A leucine on a short helical stretch sits in the middle of this site, flanked by glutamates and neighbouring a set of strands. It belongs to the target, a B box-type domain-containing protein from Thermoprotei, and the binder is a nanobody.

Target: MPIKLKGLCEVCRERPATRRCELCGRRVCDLDWRGSRCTLCELASCELCGEALSVGYCAVCGRLVCEECSVEVGVARVCKECAARAMHS

Starting nanobody: QVQLQESGGGLVQAGGSLRLSCAASGSTSGIMVMGWYRQAPGKEREFVAAINIRGRTAYADSVKGRFTISRDNAKNTVYLQMNSLKPEDTAVYYCAVLLTPYGSDIYWGQGTQVTVSS

Predicted structure:
């Protein structure tokens, strides 16, 4: 069940906040909520680990990745899965 | 420091279509999610749709099946195709972007008016 929080949604600033995003701590209304995270943070989450916000996307596969799940190769960011396949071939 | 420029709003008859655009400029390398919110007169701003850089989307229930969000990554531009418009869709539509890793700050455009006449 959603926990009723005092104050307004920090995304829309107009609806009561009923949820708290586990990634950013932002208080959000039900319309800005997608499970344990706000809608925008959910769409920005790392696709490898799911535990952190992305810092970019993999130049090879396009997945959004956090810093721990990727490496920089020159100016490109490559997810650790793609980097492991490319470096060992 | 992202600048957002919205366009495509206007007056349309019920059942008609409009396509909104929002171009981002400035420090755009951290934009992971772009989307649209709207605010009708006397009402609260509400989520409409969002799309991440990978193309994954989310929609408010009230617009599913009628609105389609898309983006052009090369131009840092998000589009909202609005079909089967209803008078209830009348609102100022705001572009919103979420930047990472600079925290969860949301940048807002100045808004574009959409008016749907019956």

All complexes here are computer models, and every binding outcome is a prediction drawn from them. Numbering runs sequentially along each chain, without an antibody scheme. Each candidate makes replacements in the nanobody and is compared with the parent, the best design so far.

## Candidate 1

Problem: Nanobody Arg54 in CDR2 forms a salt bridge with target Glu47, hydrogen-bonds to the Gly62 backbone and lies against Arg63. Ser104 in CDR3 hydrogen-bonds through its backbone to target Arg26. What happens to binding if we go with R54D+S104G?

Solution: Predicted binding weakens, and the complex cannot be placed reliably. Aspartate may be repelled by Glu47, although glycine could also loosen CDR3.

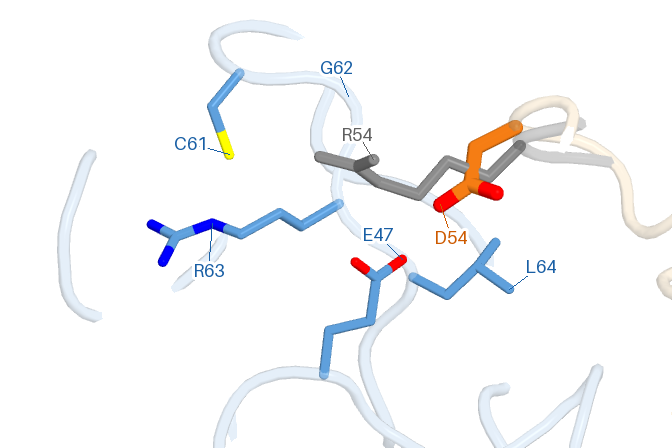
R54D near target Glu47, Gly62 and Arg63, with the old side chain gray, the new one orange and target residues blue. These views use one predicted model apiece and draw its polar contacts as dashes; the discussion ignores those that don't recur across predictions.

## Candidate 2

Problem: Met32 in CDR1 rests on target Gly56, while Arg56 in CDR2 pairs with target Glu42 and covers Leu43. Is M32Q+R56H expected to increase affinity?

Solution: No, a decrease is expected, with no dependable binding geometry. Glutamine is more polar than methionine and histidine lacks arginine's reach, so either could be responsible.

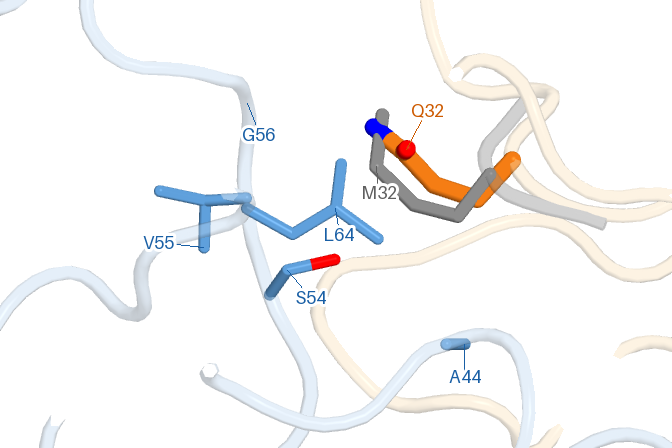
M32Q near target Ala44, Val55 and Gly56.

## Candidate 3

Problem: Ala58 in CDR2 grazes target Arg34, Thr39 and Leu43. Thr100 in CDR3 contacts target Leu53 and hydrogen-bonds to the Ser54 backbone. How does A58S+T100Y affect the thermodynamic favourability of binding?

Solution: It goes down in the prediction, and the pose is uncertain. Tyrosine may be too long to reproduce threonine's hydrogen bond, though serine's share is unknown.

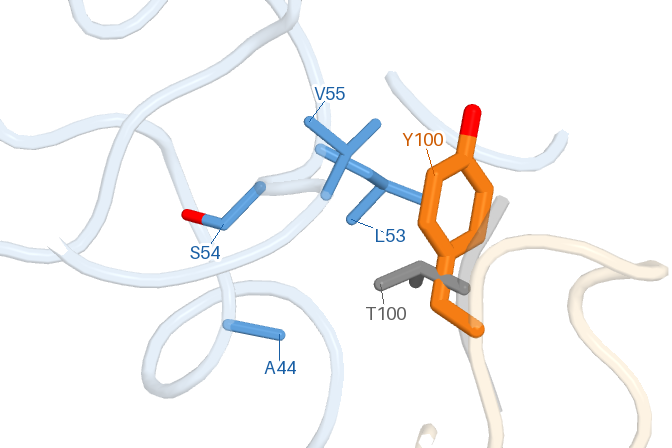
T100Y near target Leu53, Ser54 and Val55.

## Candidate 4

Problem: Ile53 in CDR2 brushes target Tyr57 and Leu64, and Pro101 in CDR3 brushes Val55. What happens to binding with I53T+P101A?

Solution: Predicted binding is roughly unchanged. Thr53 still grazes Leu64 and Ala101 has no lasting contact, suggesting that neither original side chain contributes much here.

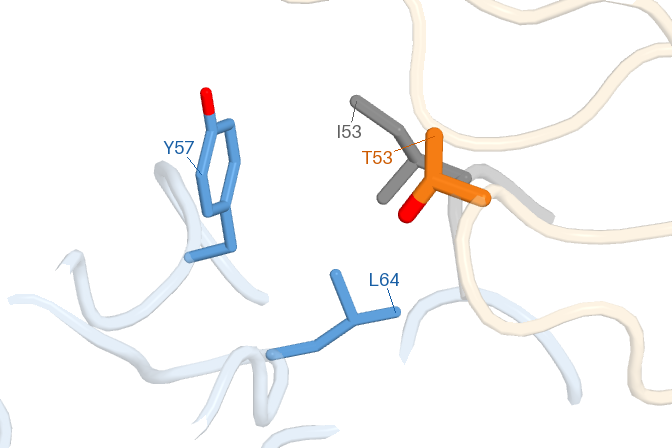
I53T beside target Tyr57 and Leu64.

## Candidate 5

Problem: Nanobody Arg56 contacts target Glu42 and Leu43, while Asp105 in CDR3 only skims Arg26. Is R56K+D105P expected to raise affinity?

Solution: No change is expected. Lys56 still covers Leu43 and Pro105 still skims Arg26. The Glu42 salt bridge disappears, so it seems dispensable in this setting.

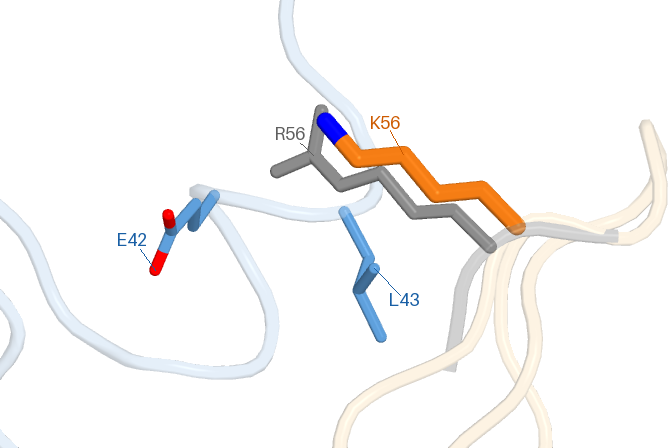
R56K beside target Glu42 and Leu43.

## Candidate 6

Problem: Gly30 in CDR1 has no lasting target contact, and Met32 rests on target Gly56. How does G30Y+M32A affect the favourability of binding?

Solution: Computed favourability goes up, and this becomes the parent. Tyr30 lies along target Ser54, Val55, Gly56 and Tyr57 and hydrogen-bonds to Ser54, while Ala32 contacts Ala44. Glycine leaves a strand open to a flat ring, and shrinking residue 32 plausibly makes room for it.

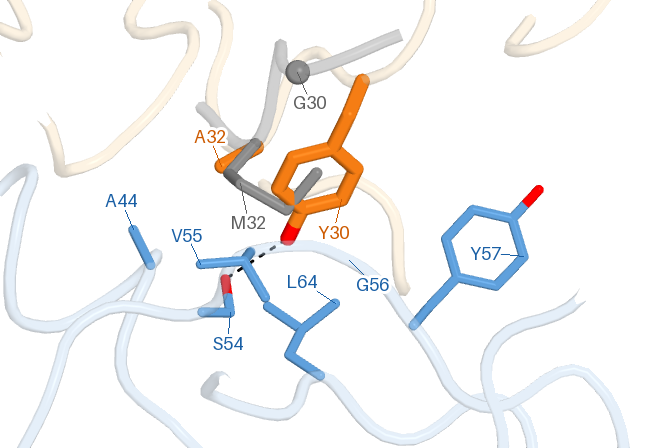
G30Y+M32A near target Ala44 and Ser54 to Tyr57.

## Candidate 7

Problem: Tyr30 covers target Ser54 to Tyr57, and Ile106 in CDR3 contacts target Leu40. What happens to binding if we choose Y30R+I106V?

Solution: Predicted binding gets much weaker, and no reliable pose emerges. A flexible, charged arginine probably substitutes poorly for the ring on this uncharged patch, though valine may also cost some packing.

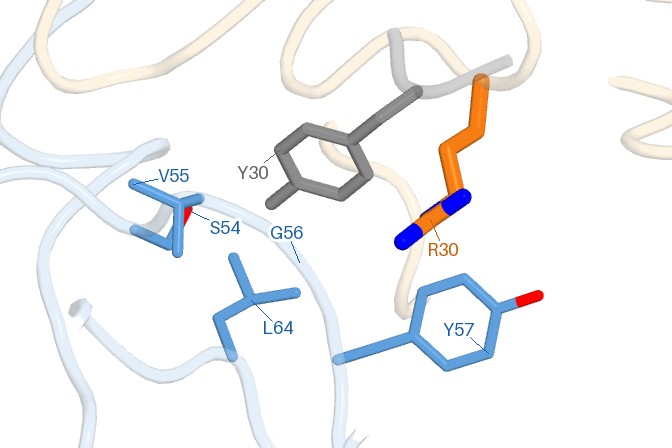
Y30R overlaid near target Ser54 to Tyr57.

## Candidate 8

Problem: Asn52 in CDR2 hydrogen-bonds to the backbone of target Leu43 and contacts Leu43 and Leu64. Pro101 rests on target Val55. Is N52F+P101V expected to increase affinity?

Solution: No, a large decrease is expected, and the models cannot settle on a complex. Phenylalanine cannot make asparagine's hydrogen bond and may crowd the helix. Valine's effect is not separable.

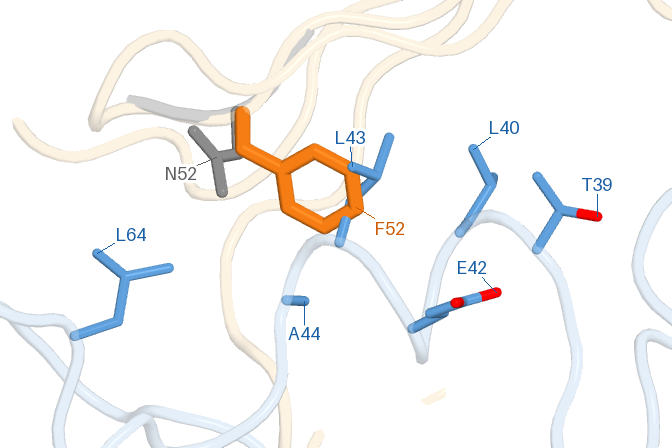
N52F overlaid near target Leu43, Ala44 and Leu64.

## Candidate 9

Problem: Ala58 grazes target Thr39 and Leu43, and the Ser104 backbone hydrogen-bonds to Arg26. How does A58I+S104A affect the favourability of binding?

Solution: It is essentially unaffected in the prediction. Ala104 keeps the bond, which needs no particular side chain. Ile58 reaches target Arg34, Thr39, Glu42 and Leu43, but this largely polar patch may offer a hydrophobic group little reward.

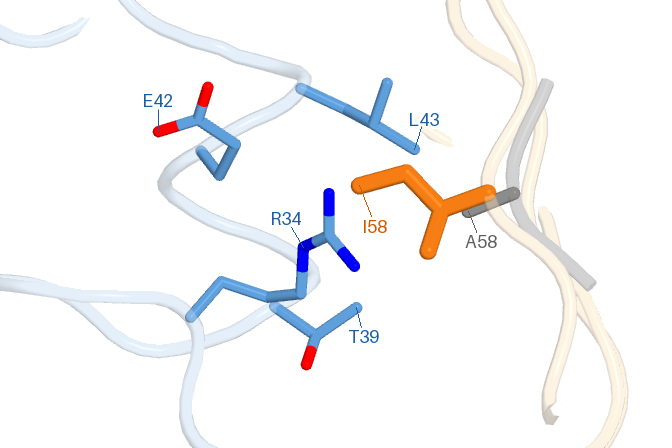
A58I beside target Arg34, Thr39, Glu42 and Leu43.

## Candidate 10

Problem: Arg54 pairs with target Glu47 and lies against Gly62 and Arg63, while Ile106 contacts Leu40. What happens to binding with R54S+I106F?

Solution: Predicted binding weakens. Ser54 of the nanobody only brushes target Gly62 and Leu64. Phe106 reaches Val11, Arg26 and Leu40, and Arg56 picks up Glu47, but these gains apparently do not make up for losing the long arginine.

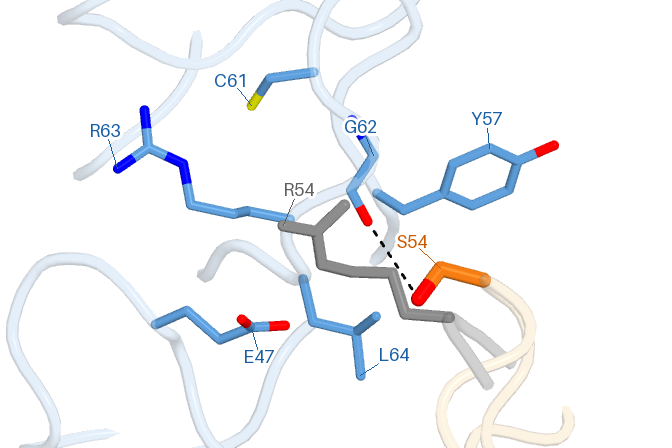
R54S near target Glu47, Gly62, Arg63 and Leu64.

## Candidate 11

Problem: Ala50 in CDR2 lightly touches target Leu40 and Leu43, and Pro101 rests on Val55. Is A50R+P101L expected to raise affinity?

Solution: No, a decrease is expected. The nanobody docks differently, with Arg50 hydrogen-bonded to the target Glu42 backbone and Leu101 against Ser54, Val55, Gly56 and Leu64. The added bulk may force a less favourable arrangement.

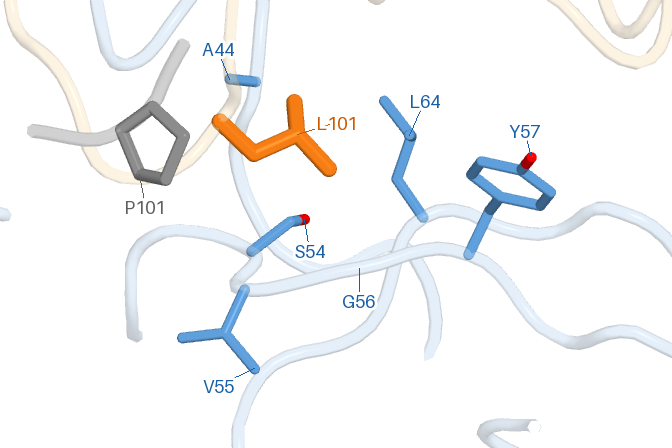
P101L overlaid near target Ser54, Val55, Gly56 and Leu64.

## Candidate 12

Problem: Gly103 in CDR3 has no lasting target contact, and Ile106 contacts target Leu40. How does G103K+I106K affect the favourability of binding?

Solution: Computed favourability rises, and both lysines carry forward. The pose shifts and Arg54 regains a hydrogen bond to the target Gly62 backbone. Lys103 holds no contact and Lys106 sits near the like-charged Arg26, so their own contacts do not explain the gain.

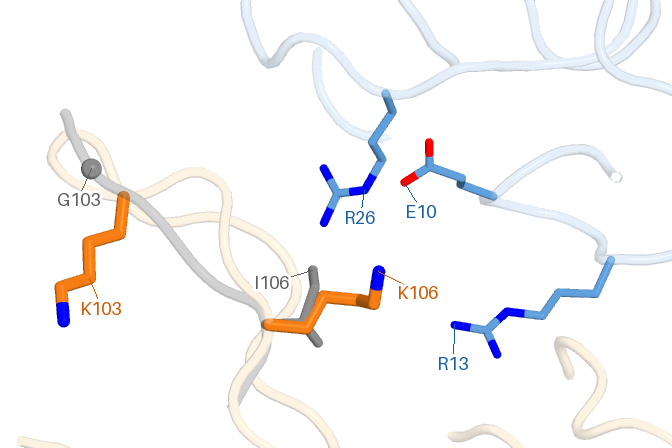
G103K+I106K overlaid near target Glu10, Arg13 and Arg26.

## Candidate 13

Problem: Neither Tyr59 in CDR2 nor Ser104 has a steady target contact in this parent. What happens to binding if we go with Y59N+S104P?

Solution: Predicted binding improves, making this the parent. Asn59 grazes target Val11, framework Ala60 settles against Arg13, and Lys106 no longer sits close to Arg26. Pro104 stays clear of the target but may stiffen CDR3, so the benefit is probably indirect.

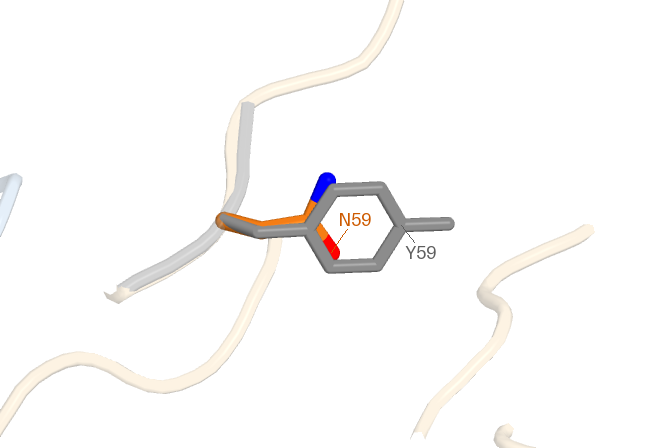
Y59N overlaid, with no target residue close enough to draw.

## Candidate 14

Problem: Asn52 contacts target Leu43 and hydrogen-bonds to its backbone, while Pro101 skims Leu53. Is N52H+P101N expected to increase affinity?

Solution: No, a large decrease is expected, with no trustworthy pose. Like phenylalanine, histidine may be too bulky at position 52, despite being polar. Both candidates also replace Pro101, although its earlier change to alanine was tolerated.

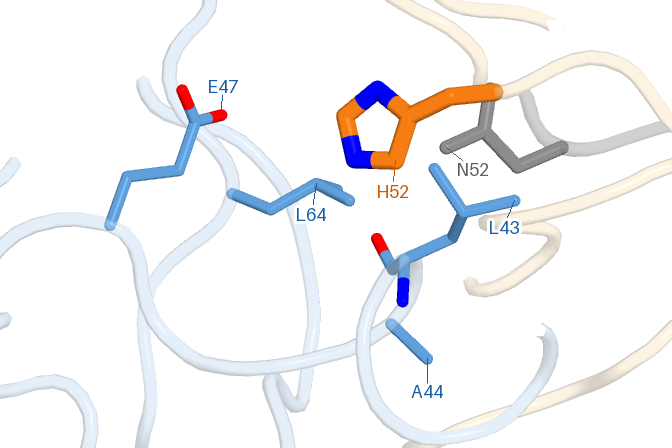
N52H near target Leu43, Ala44 and Leu64.

## Candidate 15

Problem: Ala32 and CDR3 Leu99 both contact target Ala44. How does A32M+L99R affect the favourability of binding?

Solution: It falls sharply in the prediction. The pose shifts, Met32 returns to target Gly56 and Arg99 finds no steady partner. Tyr30 loses its hydrogen bonds to Ser54 and Gly56. Methionine may compete with the ring for space, while arginine gives up hydrophobic contact with Ala44.

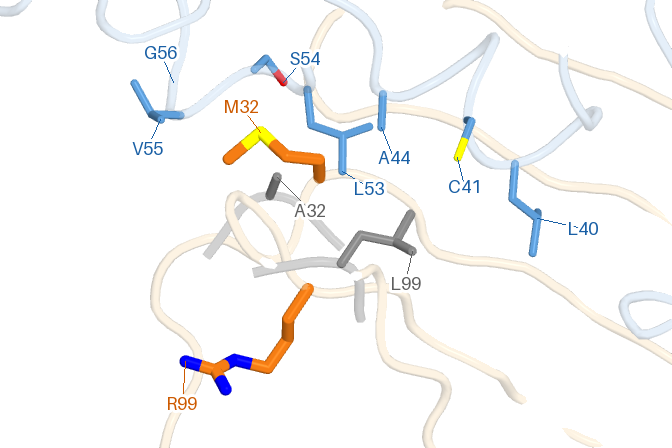
A32M+L99R near target Ala44, Ser54 and Gly56.

## Candidate 16

Problem: Ala32 contacts target Ala44, and Asp105 now forms a salt bridge with Arg26. What happens to binding with A32I+D105R?

Solution: Predicted binding gets much weaker. Ile32 reaches Ala44 and Leu64, but the pose shifts and Tyr30 again loses target Ser54. Arg105 has no lasting contact. Crowding at position 32 and reversing the charge opposite Arg26 are both plausible causes.

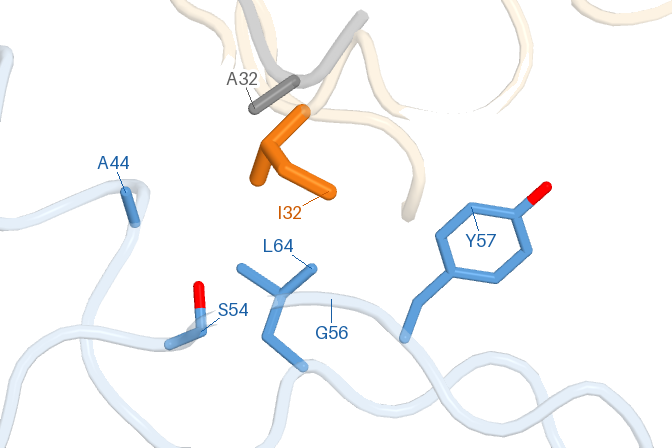
A32I near target Ala44, Ser54, Gly56 and Leu64.

## What the target wants

The best design is candidate 13, carrying G30Y+M32A+Y59N+G103K+S104P+I106K. It is predicted to bind far better than the start, with moderate confidence in its modelled interface.

Its sequence: QVQLQESGGGLVQAGGSLRLSCAASGSTSYIAVMGWYRQAPGKEREFVAAINIRGRTANADSVKGRFTISRDNAKNTVYLQMNSLKPEDTAVYYCAVLLTPYKPDKYWGQGTQVTVSS

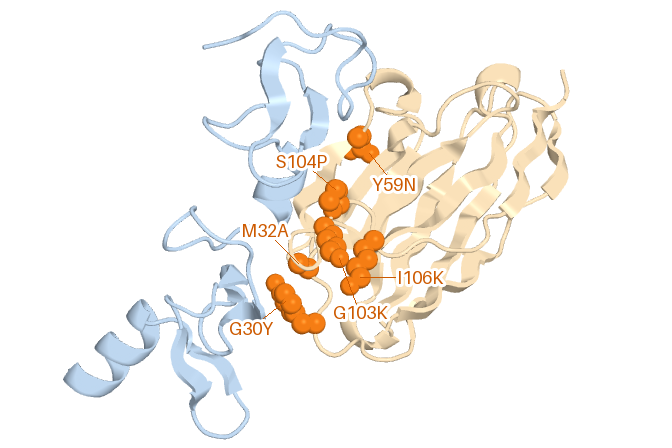
The whole final complex, with the target pale blue, the nanobody pale orange and changed side chains as orange spheres.

Since replacements came in pairs, preferences at single positions are inferences. The predictions favour tyrosine at nanobody position 30, lying along target Ser54 to Tyr57, with a small alanine at 32. Val33 and Leu99 supply hydrophobic cover around target Leu43 and Ala44. Position 52 suits a compact asparagine bonded to the Leu43 backbone, and position 54 a long, positive arginine reaching Glu47. Position 56 accepts arginine or lysine over Leu43.

At the edges, nanobody Asp105 pairs with target Arg26, and framework Glu46 and Asp61 pair with Arg13 and Arg15, though those framework residues are untested. The models disfavour candidates with rings at 52, short side chains at 54, bulk at 32 alongside Tyr30, or arginine at 30, 50, 99 or 105. Extra contact alone, as at 58, brings no predicted gain.